# Shaping a nanobody against the toxin RelE

The target is the addiction module toxin RelE: MQVVATRRYDRQARKLLTAEERARAELEIAAAPEAWPVIPGTGGARKARAGRGGRGKSGGARIIYFAMTARGLLILLYAYAKGKKENLSDAEKKELREIVKAIQAQG

The starting nanobody, numbered sequentially along its chain, is: EVQLVESGGGLVQAGESLRLSCAASGSTSGIDLRGWYRQPPGKQREGVAAISSGGSTYYAESVKGRFAISKANAKNTVYLQMNSLRPEDTAVYYCKVFRRFKFYWGQGTQVTVSS

Modelled complex:
Amino acid sequence: MQVVATRRYDRQARKLLTAEERARAELEIAAAPEAWPVIPGTGGARKARAGRGGRGKSGGARIIYFAMTARGLLILLYAYAKGKKENLSDAEKKELREIVKAIQAQG
Amino acid sequence: EVQLVESGGGLVQAGESLRLSCAASGSTSGIDLRGWYRQPPGKQREGVAAISSGGSTYYAESVKGRFAISKANAKNTVYLQMNSLRPEDTAVYYCKVFRRFKFYWGQGTQVTVSS
Repeated sequence: MQVVATRRYDRQARKLLTAEERARAELEIAAAPEAWPVIPGTGGARKARAGRGGRGKSGGARIIYFAMTARGLLILLYAYAKGKKENLSDAEKKELREIVKAIQAQG
Repeated sequence: EVQLVESGGGLVQAGESLRLSCAASGSTSGIDLRGWYRQPPGKQREGVAAISSGGSTYYAESVKGRFAISKANAKNTVYLQMNSLRPEDTAVYYCKVFRRFKFYWGQGTQVTVSS
């Protein structure tokens, strides 16, 4: 799996996770990219959970990604804290659907 | 639109080094990721190395410890330092960028490693 970290994901993950926590989360997603459920209405984007082991104070993080397993690509789109956002809005889901379409259109 | 020009490929012996360069021009603001892909003879294109806008690097397991990706302060240029080259590294190497959810790639540069 080749990881593609978007600028938005890169900025968000840097604020939420240590370098070690980020690397662990990205490795886990890459090892089993279809293990987390598809977000309905997005055309295939998924939401993974990332823990902050050993910290105990903050809730987990959420990583929104799109995997093209036939192409060996893992595209990391968003990262946010569980407490800040429970669910994506309908507008955010529509934005993700358009992003997923654009990426798939190129293969 | 983004235009990419690779350079630095060639024929070398196993154990030697090469440095690939990729210059980007055109609409280069907002590039998320720069990277290198390769296509070995008769095989599918595969990822080699990538660097995010924030400097995070990613490597294929087959090249970790041997290849190093970097980008220049002058902007719009990414490098791939390839050390300890092996015959299985023989491929056409493509520079690739991801910008505004679209991939752009160059024409490729041939790297041939003889045993």

All structures and binding outcomes here are computational predictions, and none comes from an assay.

## CDR2 against the target's helices

The first candidate changes Y to D at position 58, and the result is a large predicted loss. The binder's Y58 rests against target V3, A5 and E26 and hydrogen bonds to R22 and E26. With aspartate, the complex cannot be modelled reliably, so any explanation is tentative: the edit removes a broad ring and may put a negative charge near the acidic E26. Y58 stays.

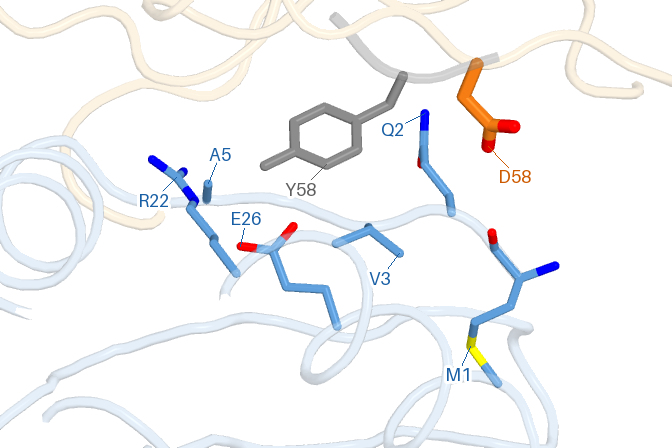
Y to D at position 58, with the old side chain gray, the new one orange, and target residues including V3, R22 and E26 blue. The close-ups each come from a single predicted structure, whose polar contacts are dashed; the description keeps to bonds found in a majority of the models.

Changing S to T at position 52 brings a large predicted gain. Both side chains hydrogen bond to target D10, but threonine, with its extra methyl group, also packs against it. Elsewhere, binder F98 reaches target I75, while binder D32 stops packing against target R7 and binder G54 loses its backbone bond to D10. A snugger fit around the retained hydrogen bond may explain the gain. T52 is carried forward.

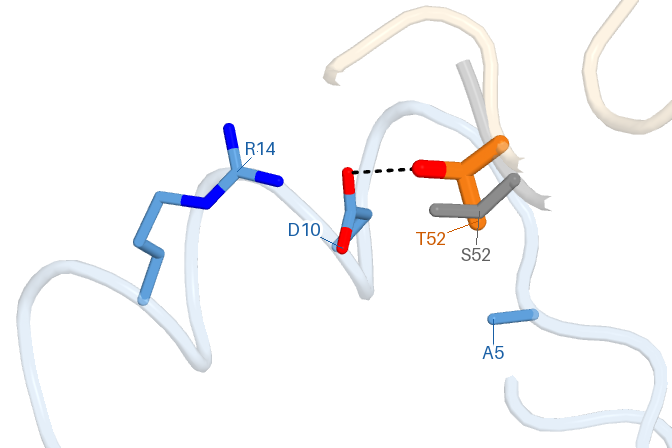
S to T at position 52, with target A5, D10 and R14.

With S to N at position 53, predicted binding is essentially unchanged. Serine only grazes target R7, whereas asparagine lies against it. Binder D32 also regains its packing with R7, and binder K96 hydrogen bonds to target Q2. These added contacts bring no clear benefit, and S53 remains.

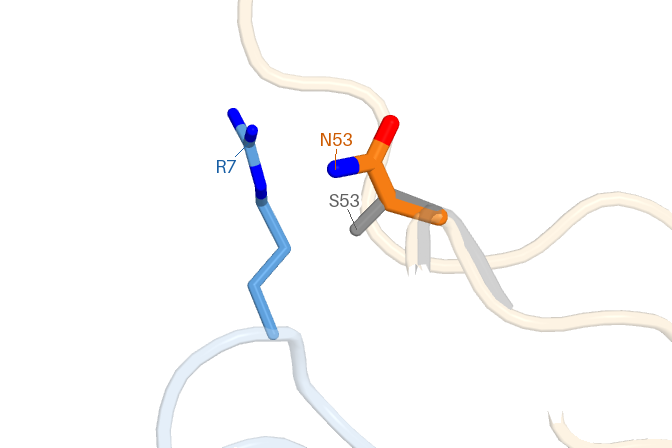
S to N at position 53, beside target R7.

The next candidate, S to Y at position 56, gives a predicted gain. Serine hydrogen bonds to target D10 and R14, and tyrosine gives up both bonds to lean on target R22. The backbone of binder G54 switches its bond from R14 to D10, and binder D32 packs against target R7 again. Covering part of the long arginine side chain may be worth more than polar bonds that compete with water. Y56 joins the best design so far.

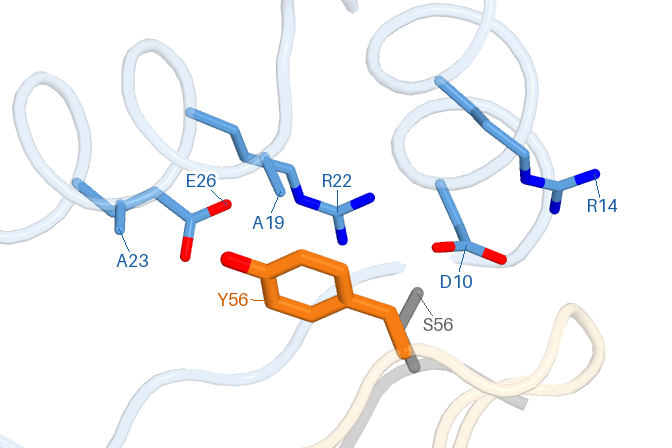
S to Y at position 56, with target D10, R14, R22 and E26.

## CDR3 on a nonpolar patch, CDR1 along a strand

Editing F to Y at position 101 yields neither a predicted gain nor a loss. Either ring sits on target I99 and I103, two nonpolar helix residues, and the added hydroxyl finds no partner on the target. The design keeps F101.

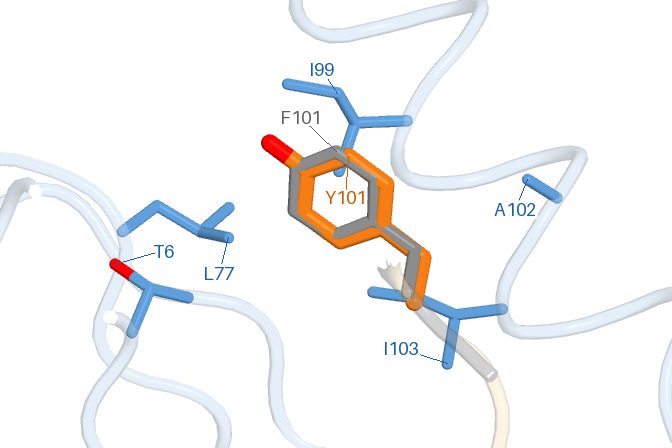
F to Y at position 101, with target I99, A102 and I103.

For D to S at position 32, the outcome is a large predicted loss. Aspartate fits against target T6 and R7 and hydrogen bonds to the backbone of R7. Serine still touches both but bonds to the backbone of target A5 instead. Binder S53 also loses its packing with R7, as does binder Y58 with A5. A carboxylate is a good acceptor for a backbone NH, so the bond to R7 may be an anchor that serine cannot replace. D32 is retained.

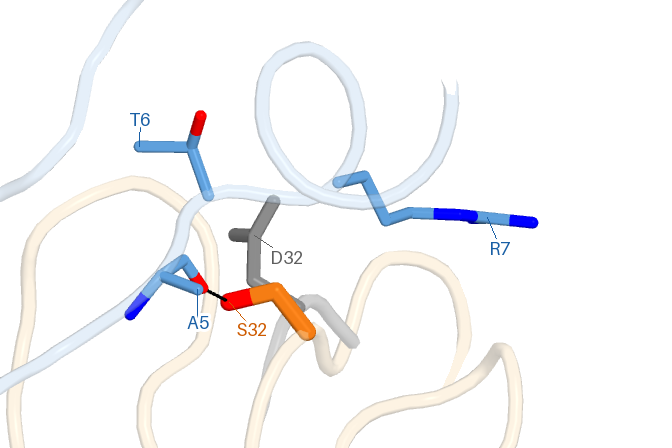
D to S at position 32, with target A5, T6 and R7.

Changing L to Q at position 33 produces a predicted gain. Leucine simply packs against target V4. Glutamine preserves that contact and adds hydrogen bonds to the backbone of target V3 and A5, although binder Y58 slips off A5. An amide can both donate and accept hydrogen bonds, which probably suits the exposed backbone of this strand. The best design so far now carries Q33, T52 and Y56.

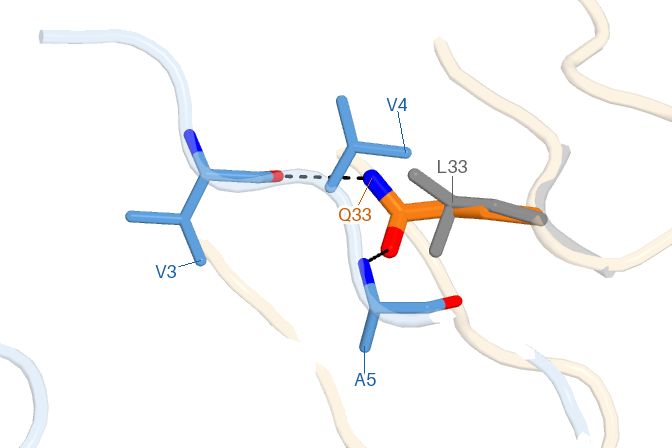
L to Q at position 33, with target V3, V4 and A5.

The candidate with I to L at position 31 is predicted to bind about as well as the best design so far. Both isomers merely brush target R7, so moving the branch point probably matters little to the interface. I31 stays.

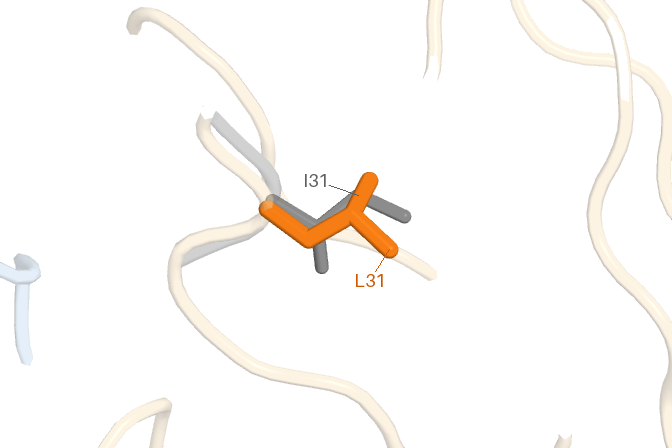
I to L at position 31, with no target residue near enough to be drawn.

The edit F to Y at position 101, now made alongside Q33, again leaves the prediction level. Tyrosine keeps the contacts with target I99 and I103 but lacks the backbone hydrogen bond that F101 makes to target Q106 in this design. That bond appears dispensable, and tyrosine is not adopted.

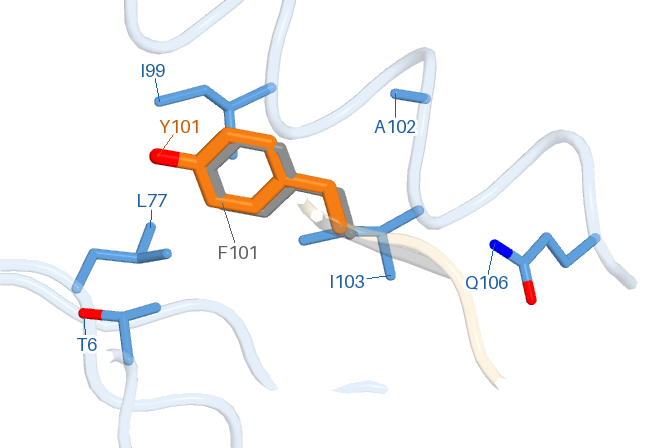
F to Y at position 101, with target I99, I103 and Q106.

## The CDR2 face near target R22 and D10

Going from Y to I at position 56 makes no appreciable difference to predicted binding. Isoleucine rests on target R22 as tyrosine does, though binder T52 loses its packing with target D10. This suggests that position 56 needs bulk against R22 more than an aromatic ring or a hydroxyl. Y56 is kept.

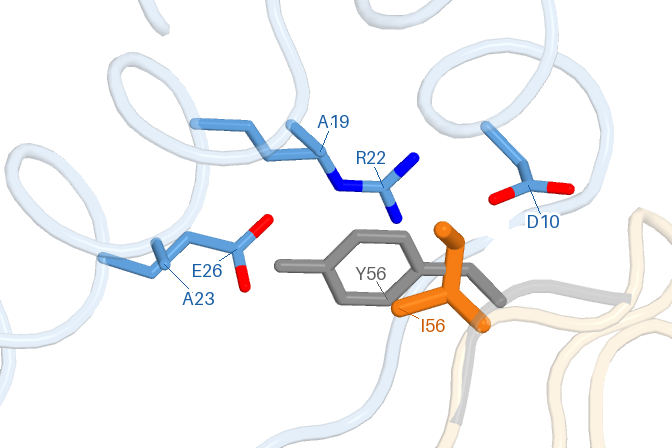
Y to I at position 56, with target A19, R22, A23 and E26.

Changing Y to K at position 58 leads to a predicted loss. Tyrosine packs against target V3 and E26 and hydrogen bonds to R22 and E26. Lysine trades all of this for a bond to the backbone of V3 and forms no salt bridge with E26. Binder F101 newly touches target T6, evidently without making up the difference. Both charged replacements thus point to the value of a ring that combines packing with a hydroxyl, and Y58 remains.

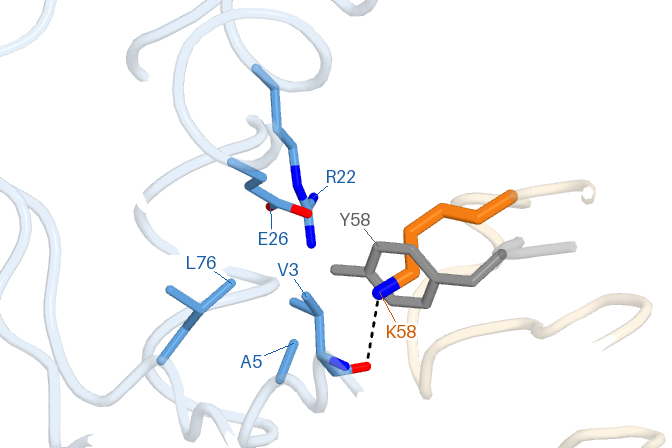
Y to K at position 58, with target V3, R22 and E26.

The edit G to L at position 54 is neutral in the prediction. The backbone hydrogen bond to target D10 survives, and leucine adds packing against target D10 and R11. There is room for a side chain here, but these charged neighbours may offer a nonpolar group little reward. The design continues with G54.

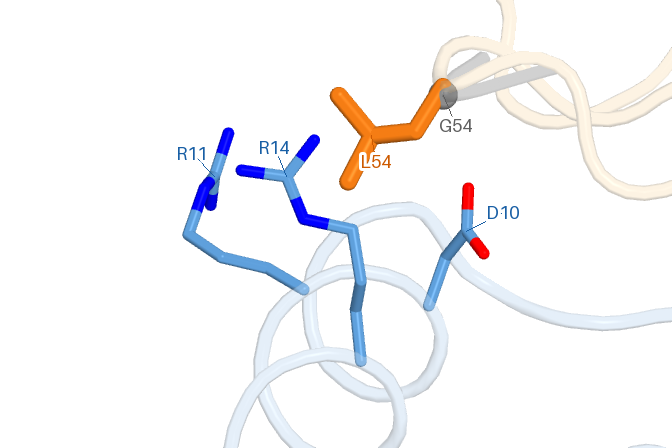
G to L at position 54, with target D10, R11 and R14.

## The surfaces around target I99 and R7

With F to R at position 101, predicted binding holds steady. Arginine lies along target I99 and A102, giving up phenylalanine's contact with I103 and its backbone bond to Q106. Binder F98 shifts from target I75 to I103, and binder K102 loses contact with Q106. Arginine's hydrocarbon stem and the shift of F98 may together stand in for the ring. F101 stays.

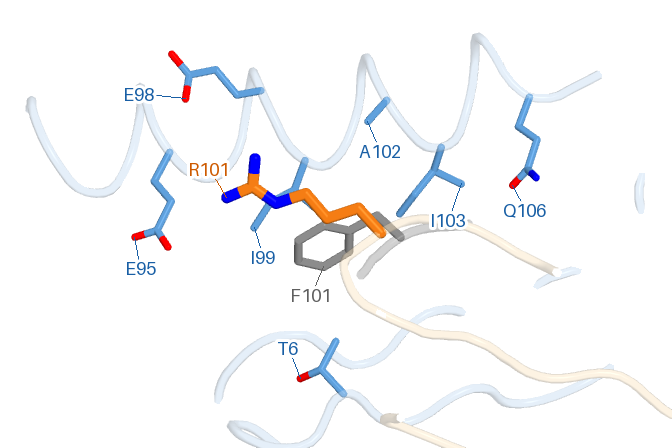
F to R at position 101, with target I99, A102, I103 and Q106.

The candidate carrying D to V at position 32 shows a predicted loss. Valine only skims target A5 and R7, and its side chain cannot form aspartate's hydrogen bond to the R7 backbone. More distant contacts also go: binder Y58 loses its bond to target R22, binder F98 leaves target I75, and binder F103 loses its backbone bond to target Q106. As with serine, losing the anchor may unsettle the wider interface. D32 is kept.

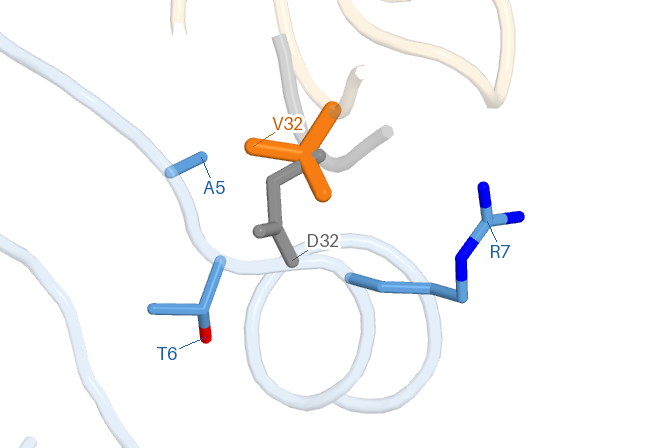
D to V at position 32, with target A5, T6 and R7.

Editing F to N at position 101 gives no clear predicted gain or loss. Asparagine retains only the contact with target I99, losing those with I103 and Q106, while binder F98 picks up I103. Even a small polar residue is tolerated, perhaps because its neighbour covers the vacated surface. The edit is not carried forward.

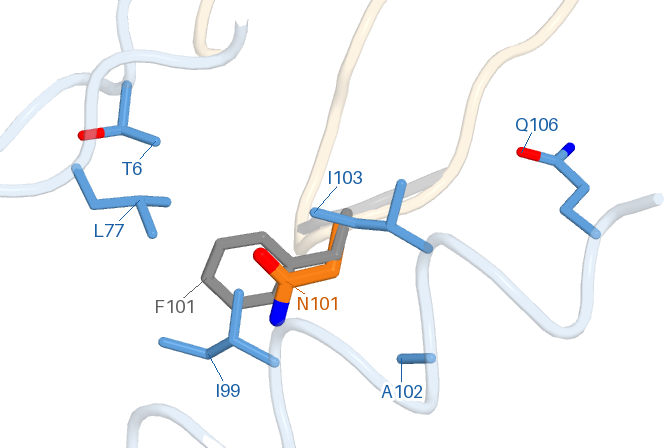
F to N at position 101, with target I99, I103 and Q106.

Changing D to E at position 32 leaves predicted binding about the same. Glutamate reproduces aspartate's packing against target T6 and R7 and its bond to the R7 backbone, although binder F98 loses contact with target I75. Set beside serine and valine, this suggests that the carboxylate matters more than the exact side chain length. D32 remains.

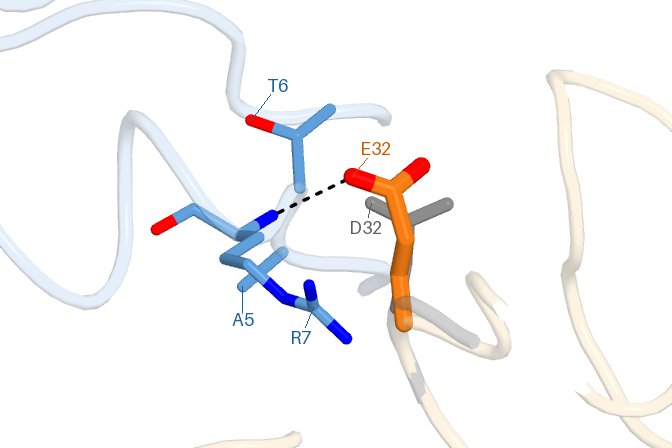
D to E at position 32, with target A5, T6 and R7.

## The interface as a whole

The best design overall combines L to Q at position 33, S to T at position 52 and S to Y at position 56. It shows a large predicted gain over the start, and its interface is modelled with confidence.

Its sequence is: EVQLVESGGGLVQAGESLRLSCAASGSTSGIDQRGWYRQPPGKQREGVAAITSGGYTYYAESVKGRFAISKANAKNTVYLQMNSLRPEDTAVYYCKVFRRFKFYWGQGTQVTVSS

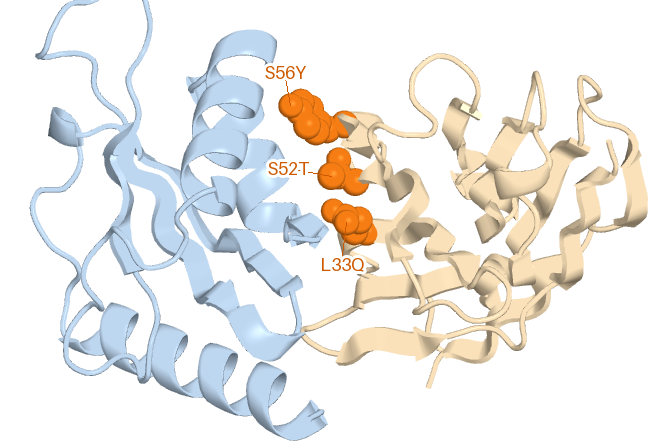
The whole complex, with the target pale blue, the binder pale orange and the side chains that differ from the start as orange spheres.

In CDR1, the predictions favor side chains that hydrogen bond to the target's backbone: an acidic residue at position 32 for target R7, and glutamine at position 33 for target V3 and A5. In CDR2, they favor threonine at position 52 against target D10, a bulky residue such as tyrosine or isoleucine at position 56 against target R22, and tyrosine at position 58 spanning target V3, R22 and E26.

In CDR3, binder F98 and F103 cover the nonpolar surface of target V4, L73 and I75, though no candidate tests them. Position 101 accepts varied side chains, all of which touch target I99, and the edits tried at positions 31, 53 and 54 make little difference. The changes to avoid, on these predictions, are replacing the acid at position 32 with a small neutral residue and exchanging the ring at position 58 for a charged side chain.